# Tuning a minibinder against an SDR family oxidoreductase

The target is an SDR family oxidoreductase from Pseudomonadota, or possibly one domain of it: MAQTQTTDPEVALIVGAGPGISASCARLFSAEGMKVAVAARTPDKPTIRQLEQSLGVTSYACDAANPADVDALFDAVAADLGSPRLVVHNIDGRMADIFRKGVTEADPELVRQVLMNSAYSAFLVSRQAAARMLGKL

The starting binder has 64 residues: SLPERIFAYAAALADSDDDVSSRERRSGNTTLRVEKRRRDDGRLDAVTVYLNGRPIAVFIMPAR

In silico complex, binder last:
């Protein structure tokens, strides 16, 4: 990513933060000089605390499958840090797992949760990100 | 590393004016594909990262 020269650091928001690609994104965005917000349903988990301690990211509680939570998340990040220039939505890793079982053996509630935490949450997060980037919010 | 390669591909795709553009690499049994879709009359980019054909992340940003 090319270095940006501004008077205020640009903001990155990572929704669905956890270990793996989310943590790597937080490190890379921080190294580029961005302010980093991370959101998860339970932000007090060890991986997020480690990011707070090592990188100074700001953490938020958010159920990304809940429209009001997503709206409030974007409002809070904008107020605290500024409107995000970059938004990352991590897809529920259990998407692959629900297709490993036969259809008669899959747990319907698990399937529902995974679809809500992948497709629906992606819509909610993308809707807020796009609306703000396009100047409609 | 995988995250660094993702960002290198996303950066290489940032200048494309195509409606859809992508980069793909296979390493052993792992295939990484980074696909950029230009949205909203060219004002936004959505970048989807696929690992072995499964989407694992989406990036939303203003188009360049």
């Amino acid at each position: 990513m090319a270095q940006t020269q501004t008077t205020d650091p640009e903001v990155a928001l990572i929704v669905g933060a956890g270990p793996g690609i989310s943590a790597s994104c937080a490190r890379l965005f921080s190294a580029e000089g961005m302010k980093v917000a991370v959101a998860a349903r339970t932000p007090d988990k060890p991986t997020i605390r480690q990011l707070e301690q090592s990188l100074g990211v700001t953490s938020y509680a958010c159920d990304a499958a809940n429209p009001a939570d997503v709206d409030a998340l974007f409002d809070a990040v904008a107020a605290d840090l500024g409107s995000p220039r970059l938004v990352v939505h991590n897809i529920d890793g259990r998407m692959a797992d629900i297709f490993r079982k036969g259809v008669t053996e899959a747990d319907p509630e698990l399937v529902r949760q995974v679809l809500m935490n992948s497709a629906y949450s992606a819509f909610l997060v993308s809707r807020q990100a796009a609306a703000r980037m396009l100047g409609k919010l | 590393s995988l995250p660094e390669r993702i960002f290198a591909y996303a950066a290489a795709l940032a200048d494309s004016d195509d409606d859809v553009s992508s980069r793909e690499r296979r390493s052993g049994n792992t295939t990484l594909r980074v696909e950029k879709r230009r949205r909203d009359d060219g004002r936004l980019d959505a970048v989807t990262v696929y690992l072995n054909g499964r989407p694992i992340a989406v990036f939303i940003m203003p188009a360049r």

The binder's fourth strand pairs with the target through backbone hydrogen bonds to V87, H89 and I91. Its first helix lies against target S24, C25, L28 and F29, while its third strand meets a target helix at A130, M133 and L134. All structures and binding effects here are computed, not measured.

## Round 1: P3->K, L44->E

Binder P3, in the first helix, touches target S24, and third-strand L44 rests against target A130, M133 and L134. What happens when both become charged?

Result: The variant is predicted to bind worse and has no reliable placement. Glutamate probably suits that nonpolar patch poorly, though either substitution could be responsible.

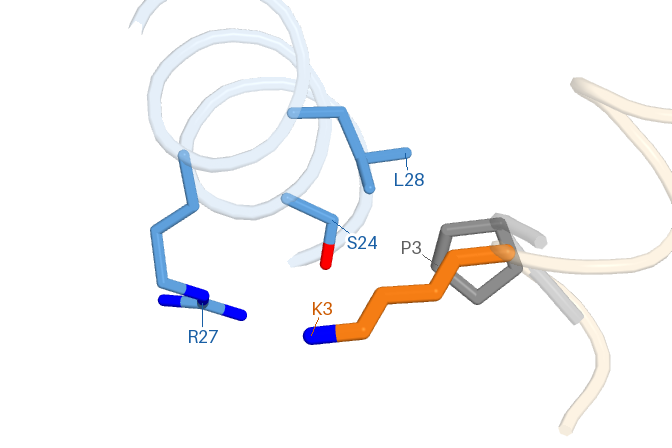
P3->K overlaid on the earlier pose, with the old side chain gray, the new one orange, and target S24, R27 and L28 blue. Throughout, dashed lines are the polar contacts of just the one model drawn; the text goes by what most predictions agree on, which may be fewer bonds.

## Round 2: R43->K, I56->L, V58->A

Third-strand R43 touches target L134 near K136, while fourth-strand I56 and V58 form backbone bonds to target I91 and H89, respectively. How do three fairly conservative substitutions fare?

Result: Predicted affinity is lower, and the binding geometry is uncertain. Leucine and alanine favor strands less than the β-branched residues they replace, which may weaken the pairing.

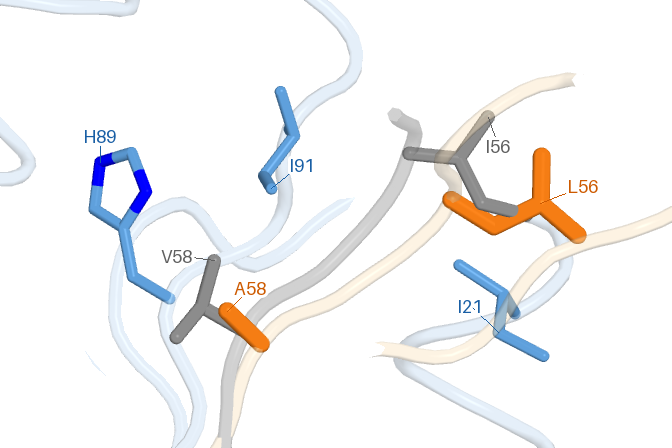
V58->A and I56->L with target I21, H89 and I91.

## Round 3: F7->L, L44->W

First-helix F7 contacts target C25, L28 and F29, and binder L44 covers target A130, M133 and L134. What comes of shrinking one and enlarging the other?

Result: The pair underperforms in silico, with no dependable pose. Leucine may underfill its site, or tryptophan may crowd the other.

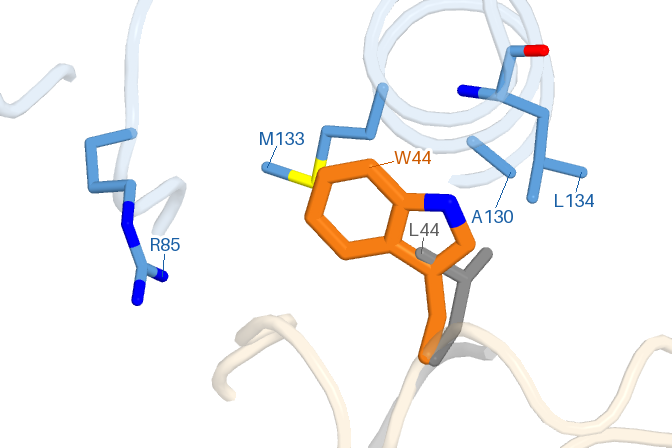
L44->W superimposed on the earlier pose, beside target R85, A130, M133 and L134.

## Round 4: P3->A, A57->S

Binder P3 meets target S24, and fourth-strand A57 only grazes target H89, N90 and I91. Do changes this small matter?

Result: They are predicted to destabilize the complex. No trustworthy pose emerges, so contacts cannot explain why.

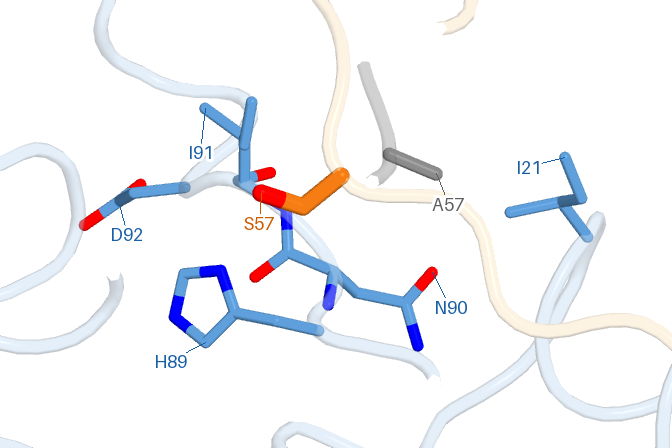
A57->S laid over the earlier pose, among target I21, H89, N90, I91 and D92.

## Round 5: V58->I

Binder V58 holds target H89 through a backbone hydrogen bond. What does one more side-chain carbon do?

Result: This variant outperforms the start in silico and becomes the best design so far. I58 keeps the bond and reaches target I91, while binder I56 gains contact with target I21. Isoleucine likely adds nonpolar surface while preserving the branching that suits a strand.

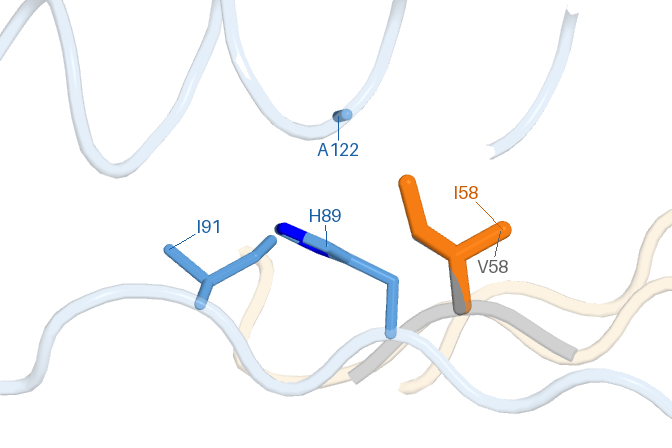
V58->I with target H89, I91 and A122.

## Round 6: F7->W, A11->R, A63->R

Binder F7 now touches target L28 and F29. Neither A11, in the same helix, nor loop residue A63 has a steady partner. How do a larger ring and two positive charges fare?

Result: Predicted affinity is far higher, and all three substitutions carry forward. W7 keeps the old contacts, adds target E32, M34 and L86, and hydrogen-bonds to E32. R11 forms a salt bridge with that same glutamate, while R63 finds no lasting partner. Binder I56, I58 and F59 lose their packing against target I21, I91 and C25, respectively.

Tryptophan offers both a broad face and a hydrogen-bond donor, which suits a nonpolar patch with an acidic edge. W7 and R11 plausibly drive the gain together, but this round isolates neither.

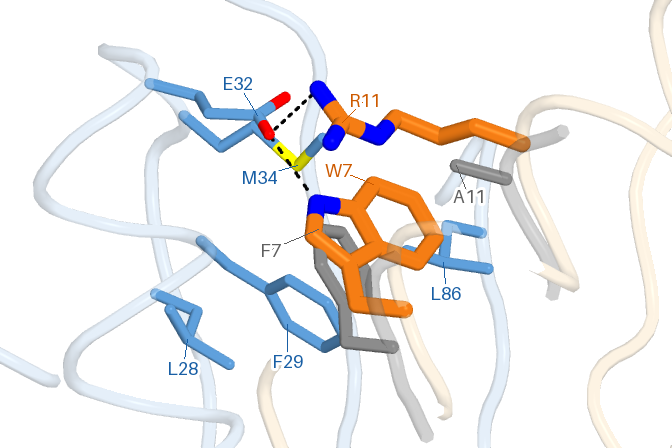
F7->W and A11->R with target L28, F29, E32, M34 and L86.

## Round 7: I58->A

Binder I58's remaining steady contact is its backbone bond to target H89. Does its side chain matter?

Result: The alanine variant is predicted to bind far worse, although the bond survives. Binder W7 loses target L28, and binder I60 trades target A129 for V87 and A130. A branched side chain may help seat the strand, with effects across the interface.

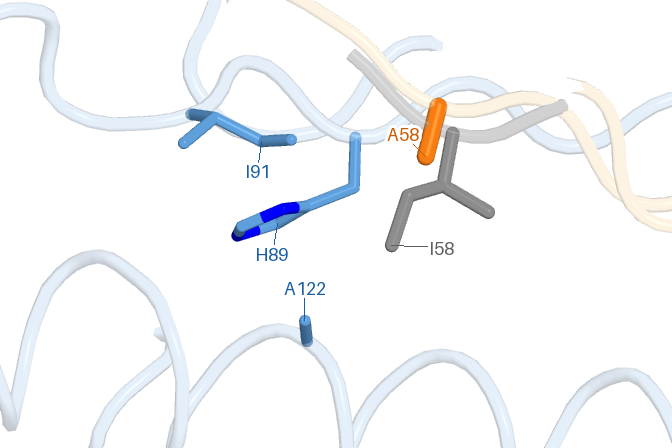
I58->A with target H89, I91 and A122.

## Round 8: E4->V, L44->S

First-helix E4 leans on target L28, and binder L44 on target A130, M133 and L134. What if the first turns nonpolar and the second small and polar?

Result: The variant underperforms severely in silico and cannot be placed reliably. Losing leucine's nonpolar cover is a plausible cause, though V4 may contribute.

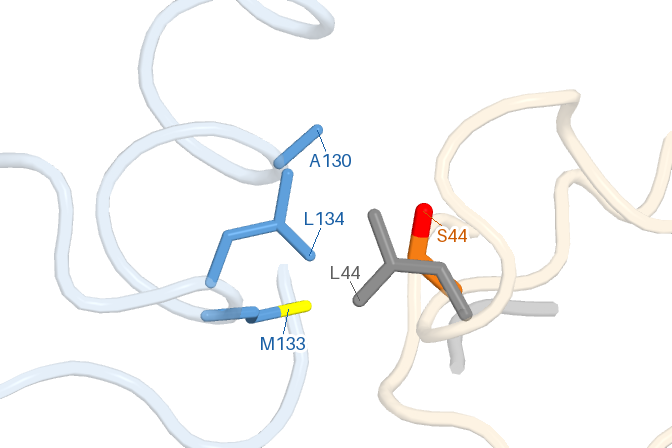
L44->S with target A130, M133 and L134.

## Round 9: E4->R, R54->Q, A57->V

Binder E4 touches target L28, fourth-strand R54 touches target A96, and binder A57 skims target H89, N90 and I91. What follows from changing two charges and adding bulk?

Result: Predicted affinity is much lower, and no clear pose emerges. Valine may lack room at position 57, but the charge changes cannot be ruled out.

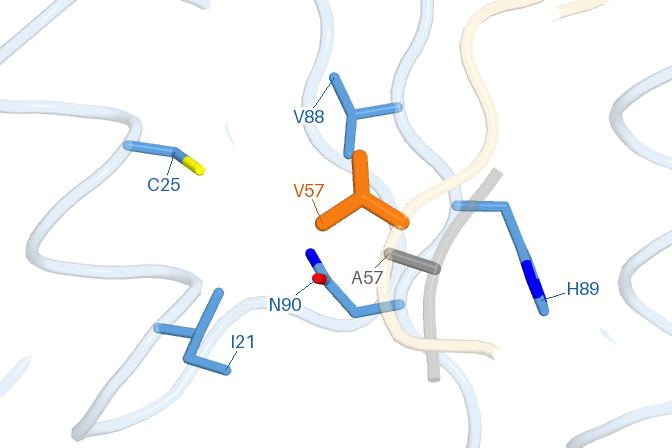
A57->V overlaid on the earlier pose, near target I21, C25, V88, H89 and N90.

## Round 10: I60->R

Fourth-strand I60 bonds to the backbone of target V87 and nestles against target A129 and M133. How does arginine do here?

Result: It is predicted to destabilize the complex greatly, leaving the pose uncertain. Burying a long, charged side chain against this nonpolar surface is probably costly.

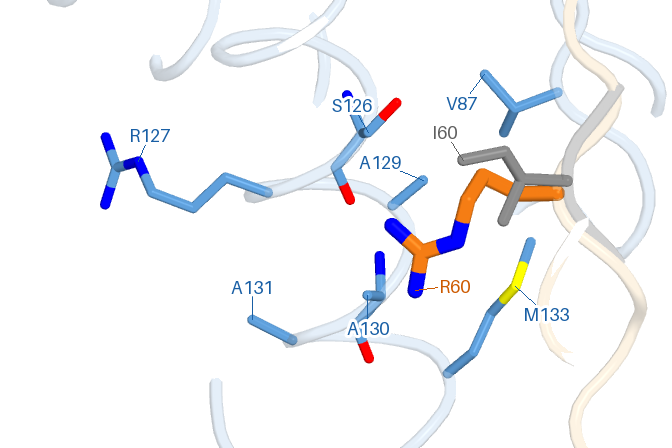
I60->R superimposed on the earlier pose, with target residues including V87, S126, A129 and M133.

## Round 11: R43->Y

Binder R43 touches target L134 and lies near another positive charge, target K136. What does a neutral aromatic ring change?

Result: The variant is predicted to bind far worse. Y43 still touches L134, and binder D41 replaces D40 against that leucine. The like-charge pairing is gone, so the contacts do not account for the loss.

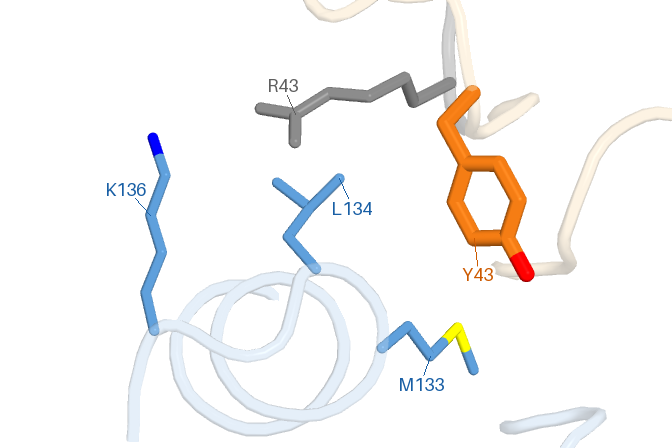
R43->Y with target M133, L134 and K136.

## Round 12: E4->V, W7->F, M61->L

Binder E4 meets target L28, binder W7 spans target L28, F29, E32, M34 and L86, and fourth-strand M61 meets target L86. How do three nonpolar replacements fare?

Result: Together they underperform by a wide margin in silico, without a dependable pose. Phenylalanine cannot supply tryptophan's hydrogen bond to E32, which may be part of the reason.

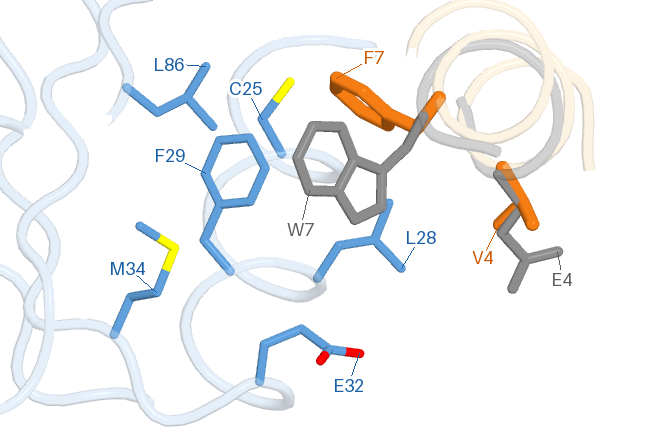
W7->F and E4->V with target C25, L28, F29, E32, M34 and L86.

## Round 13: R54->Q, I60->E, M61->G

Along the binder's fourth strand, R54 contacts target A96, I60 contacts target V87, A129 and M133, and M61 contacts target L86. What happens when all three change?

Result: Predicted affinity is far lower, and the placement is unresolved. Glutamate probably brings charge to a nonpolar spot, as arginine does in round 10, and glycine may loosen the strand.

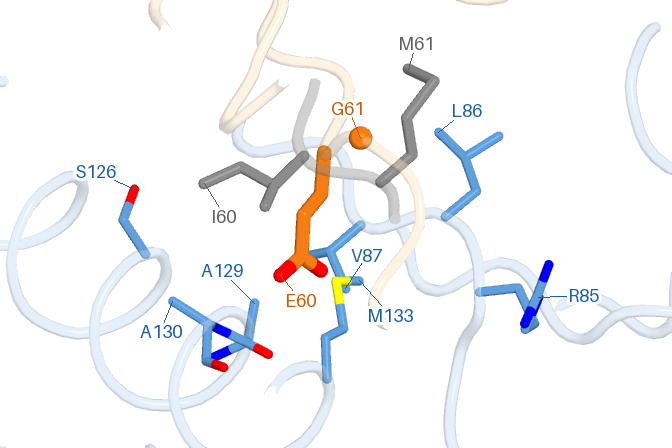
I60->E and M61->G laid over the earlier pose, with target residues including L86, V87, A129 and M133.

## Round 14: E4->D, R43->N, R54->A

Binder E4, R43 and R54 touch target L28, L134 and A96, respectively. What does shortening all three do?

Result: Predicted affinity is about the same, and the best design so far stays in place. D4 only brushes L28, N43 keeps L134, A54 has no steady partner, and binder W7 loses target M34. These lost contacts may matter little, or removing the charge near target K136 may offset them.

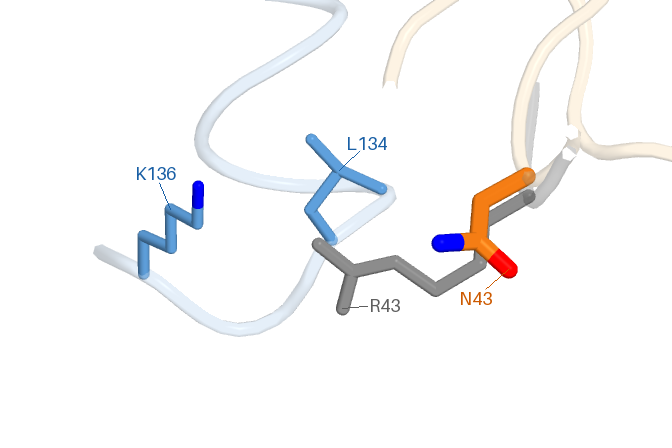
R43->N with target L134 and K136.

## Round 15: F59->R

Fourth-strand F59 lies against target L86 and V88. What is the effect of exchanging its ring for a charge?

Result: The substitution is predicted to destabilize the complex severely, and no reliable pose is found. Arginine likely sacrifices the ring's fit while placing charge among nonpolar side chains.

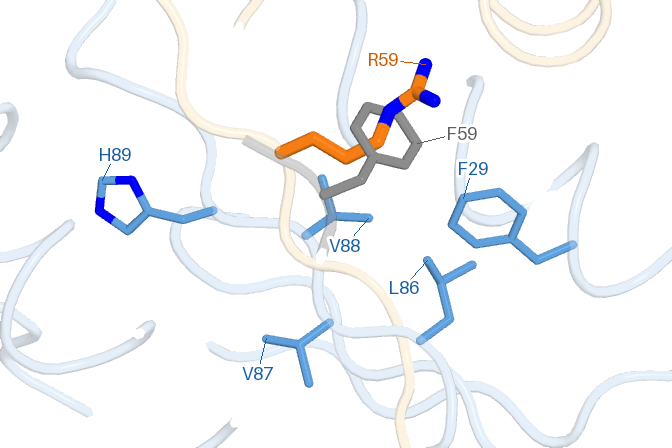
F59->R overlaid on the earlier pose, beside target F29, L86, V87, V88 and H89.

## Round 16: P3->E, A46->F

Binder P3 touches target S24, while third-strand A46 has no steady contact. How do two larger side chains fare?

Result: The variant is predicted to bind better and becomes the best design so far. E3 touches target I21 and S24, F46 reaches target S126, and binder I58 regains target I91. Broader coverage probably helps, though neither substitution is tested alone.

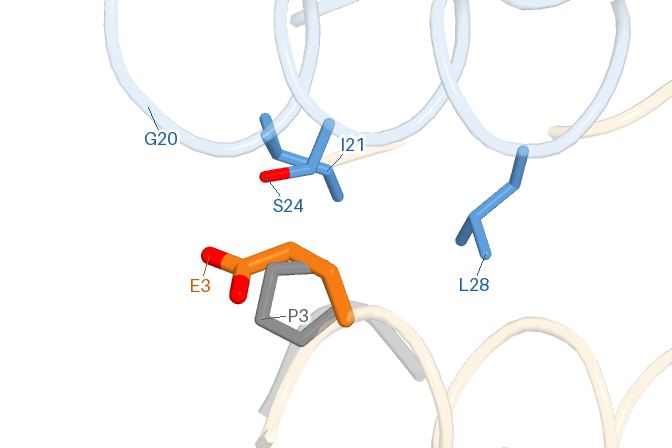
P3->E with target G20, I21, S24 and L28.

## Round 17: E3->S, W7->F, R43->E

Binder E3 meets target I21 and S24, binder W7 bonds to target E32 and covers the adjoining nonpolar patch, and binder R43 touches target L134 near K136. What do two smaller residues and a charge reversal bring?

Result: In silico, the combination underperforms the best design so far. S3 hydrogen-bonds to S24 but loses I21, F7 touches only target L28 and F29, and binder E4 loses L28. E43 keeps L134 without forming a salt bridge to K136. The helix's smaller footprint is a likely contributor.

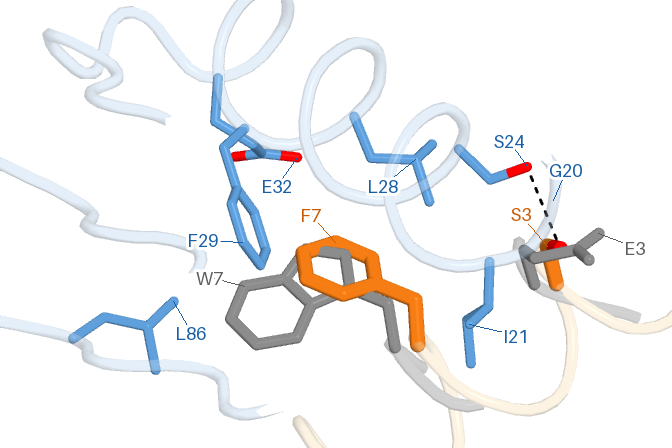
W7->F and E3->S with target residues including I21, S24, L28, F29 and E32.

## The final design

The overall best comes from round 16 and is predicted to bind far better than the start, with a confidently modelled interface. It carries P3->E, F7->W, A11->R, A46->F, V58->I and A63->R.

Its sequence is: SLEERIWAYARALADSDDDVSSRERRSGNTTLRVEKRRRDDGRLDFVTVYLNGRPIAIFIMPRR

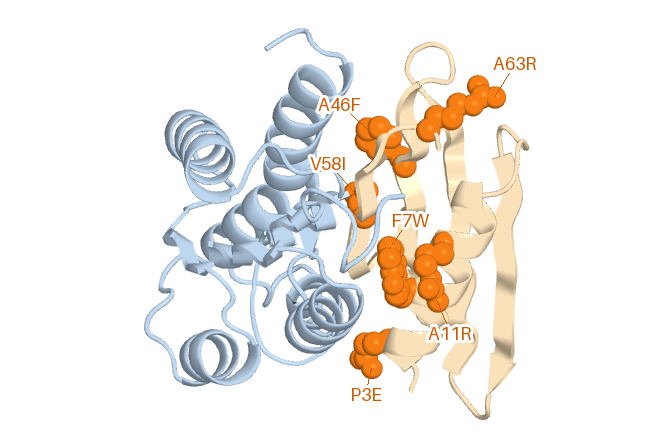
The final complex, with the target pale blue, the binder pale orange, and side chains that differ from the start as orange spheres.

## What this target wants

The predictions favor a binder strand paired with target V87, H89 and I91 and lined with nonpolar side chains. Isoleucine does better than valine or alanine at binder position 58, while F59 and I60 cover nonpolar surfaces on the target's strand and helix.

On the binder's first helix, they favor W7 and R11 together, both engaging target E32. Binder L44 covers target A130, M133 and L134, and every variant replacing it fares worse, though always alongside another substitution. Binder E3 and F46 are favored as a pair, whereas R63 has no evident interface role.

The predictions argue against charge at binder positions 59 and 60, alanine at 58 and tyrosine at 43. More tentatively, since the evidence comes from combined substitutions, they also discourage shrinking W7 or enlarging A57.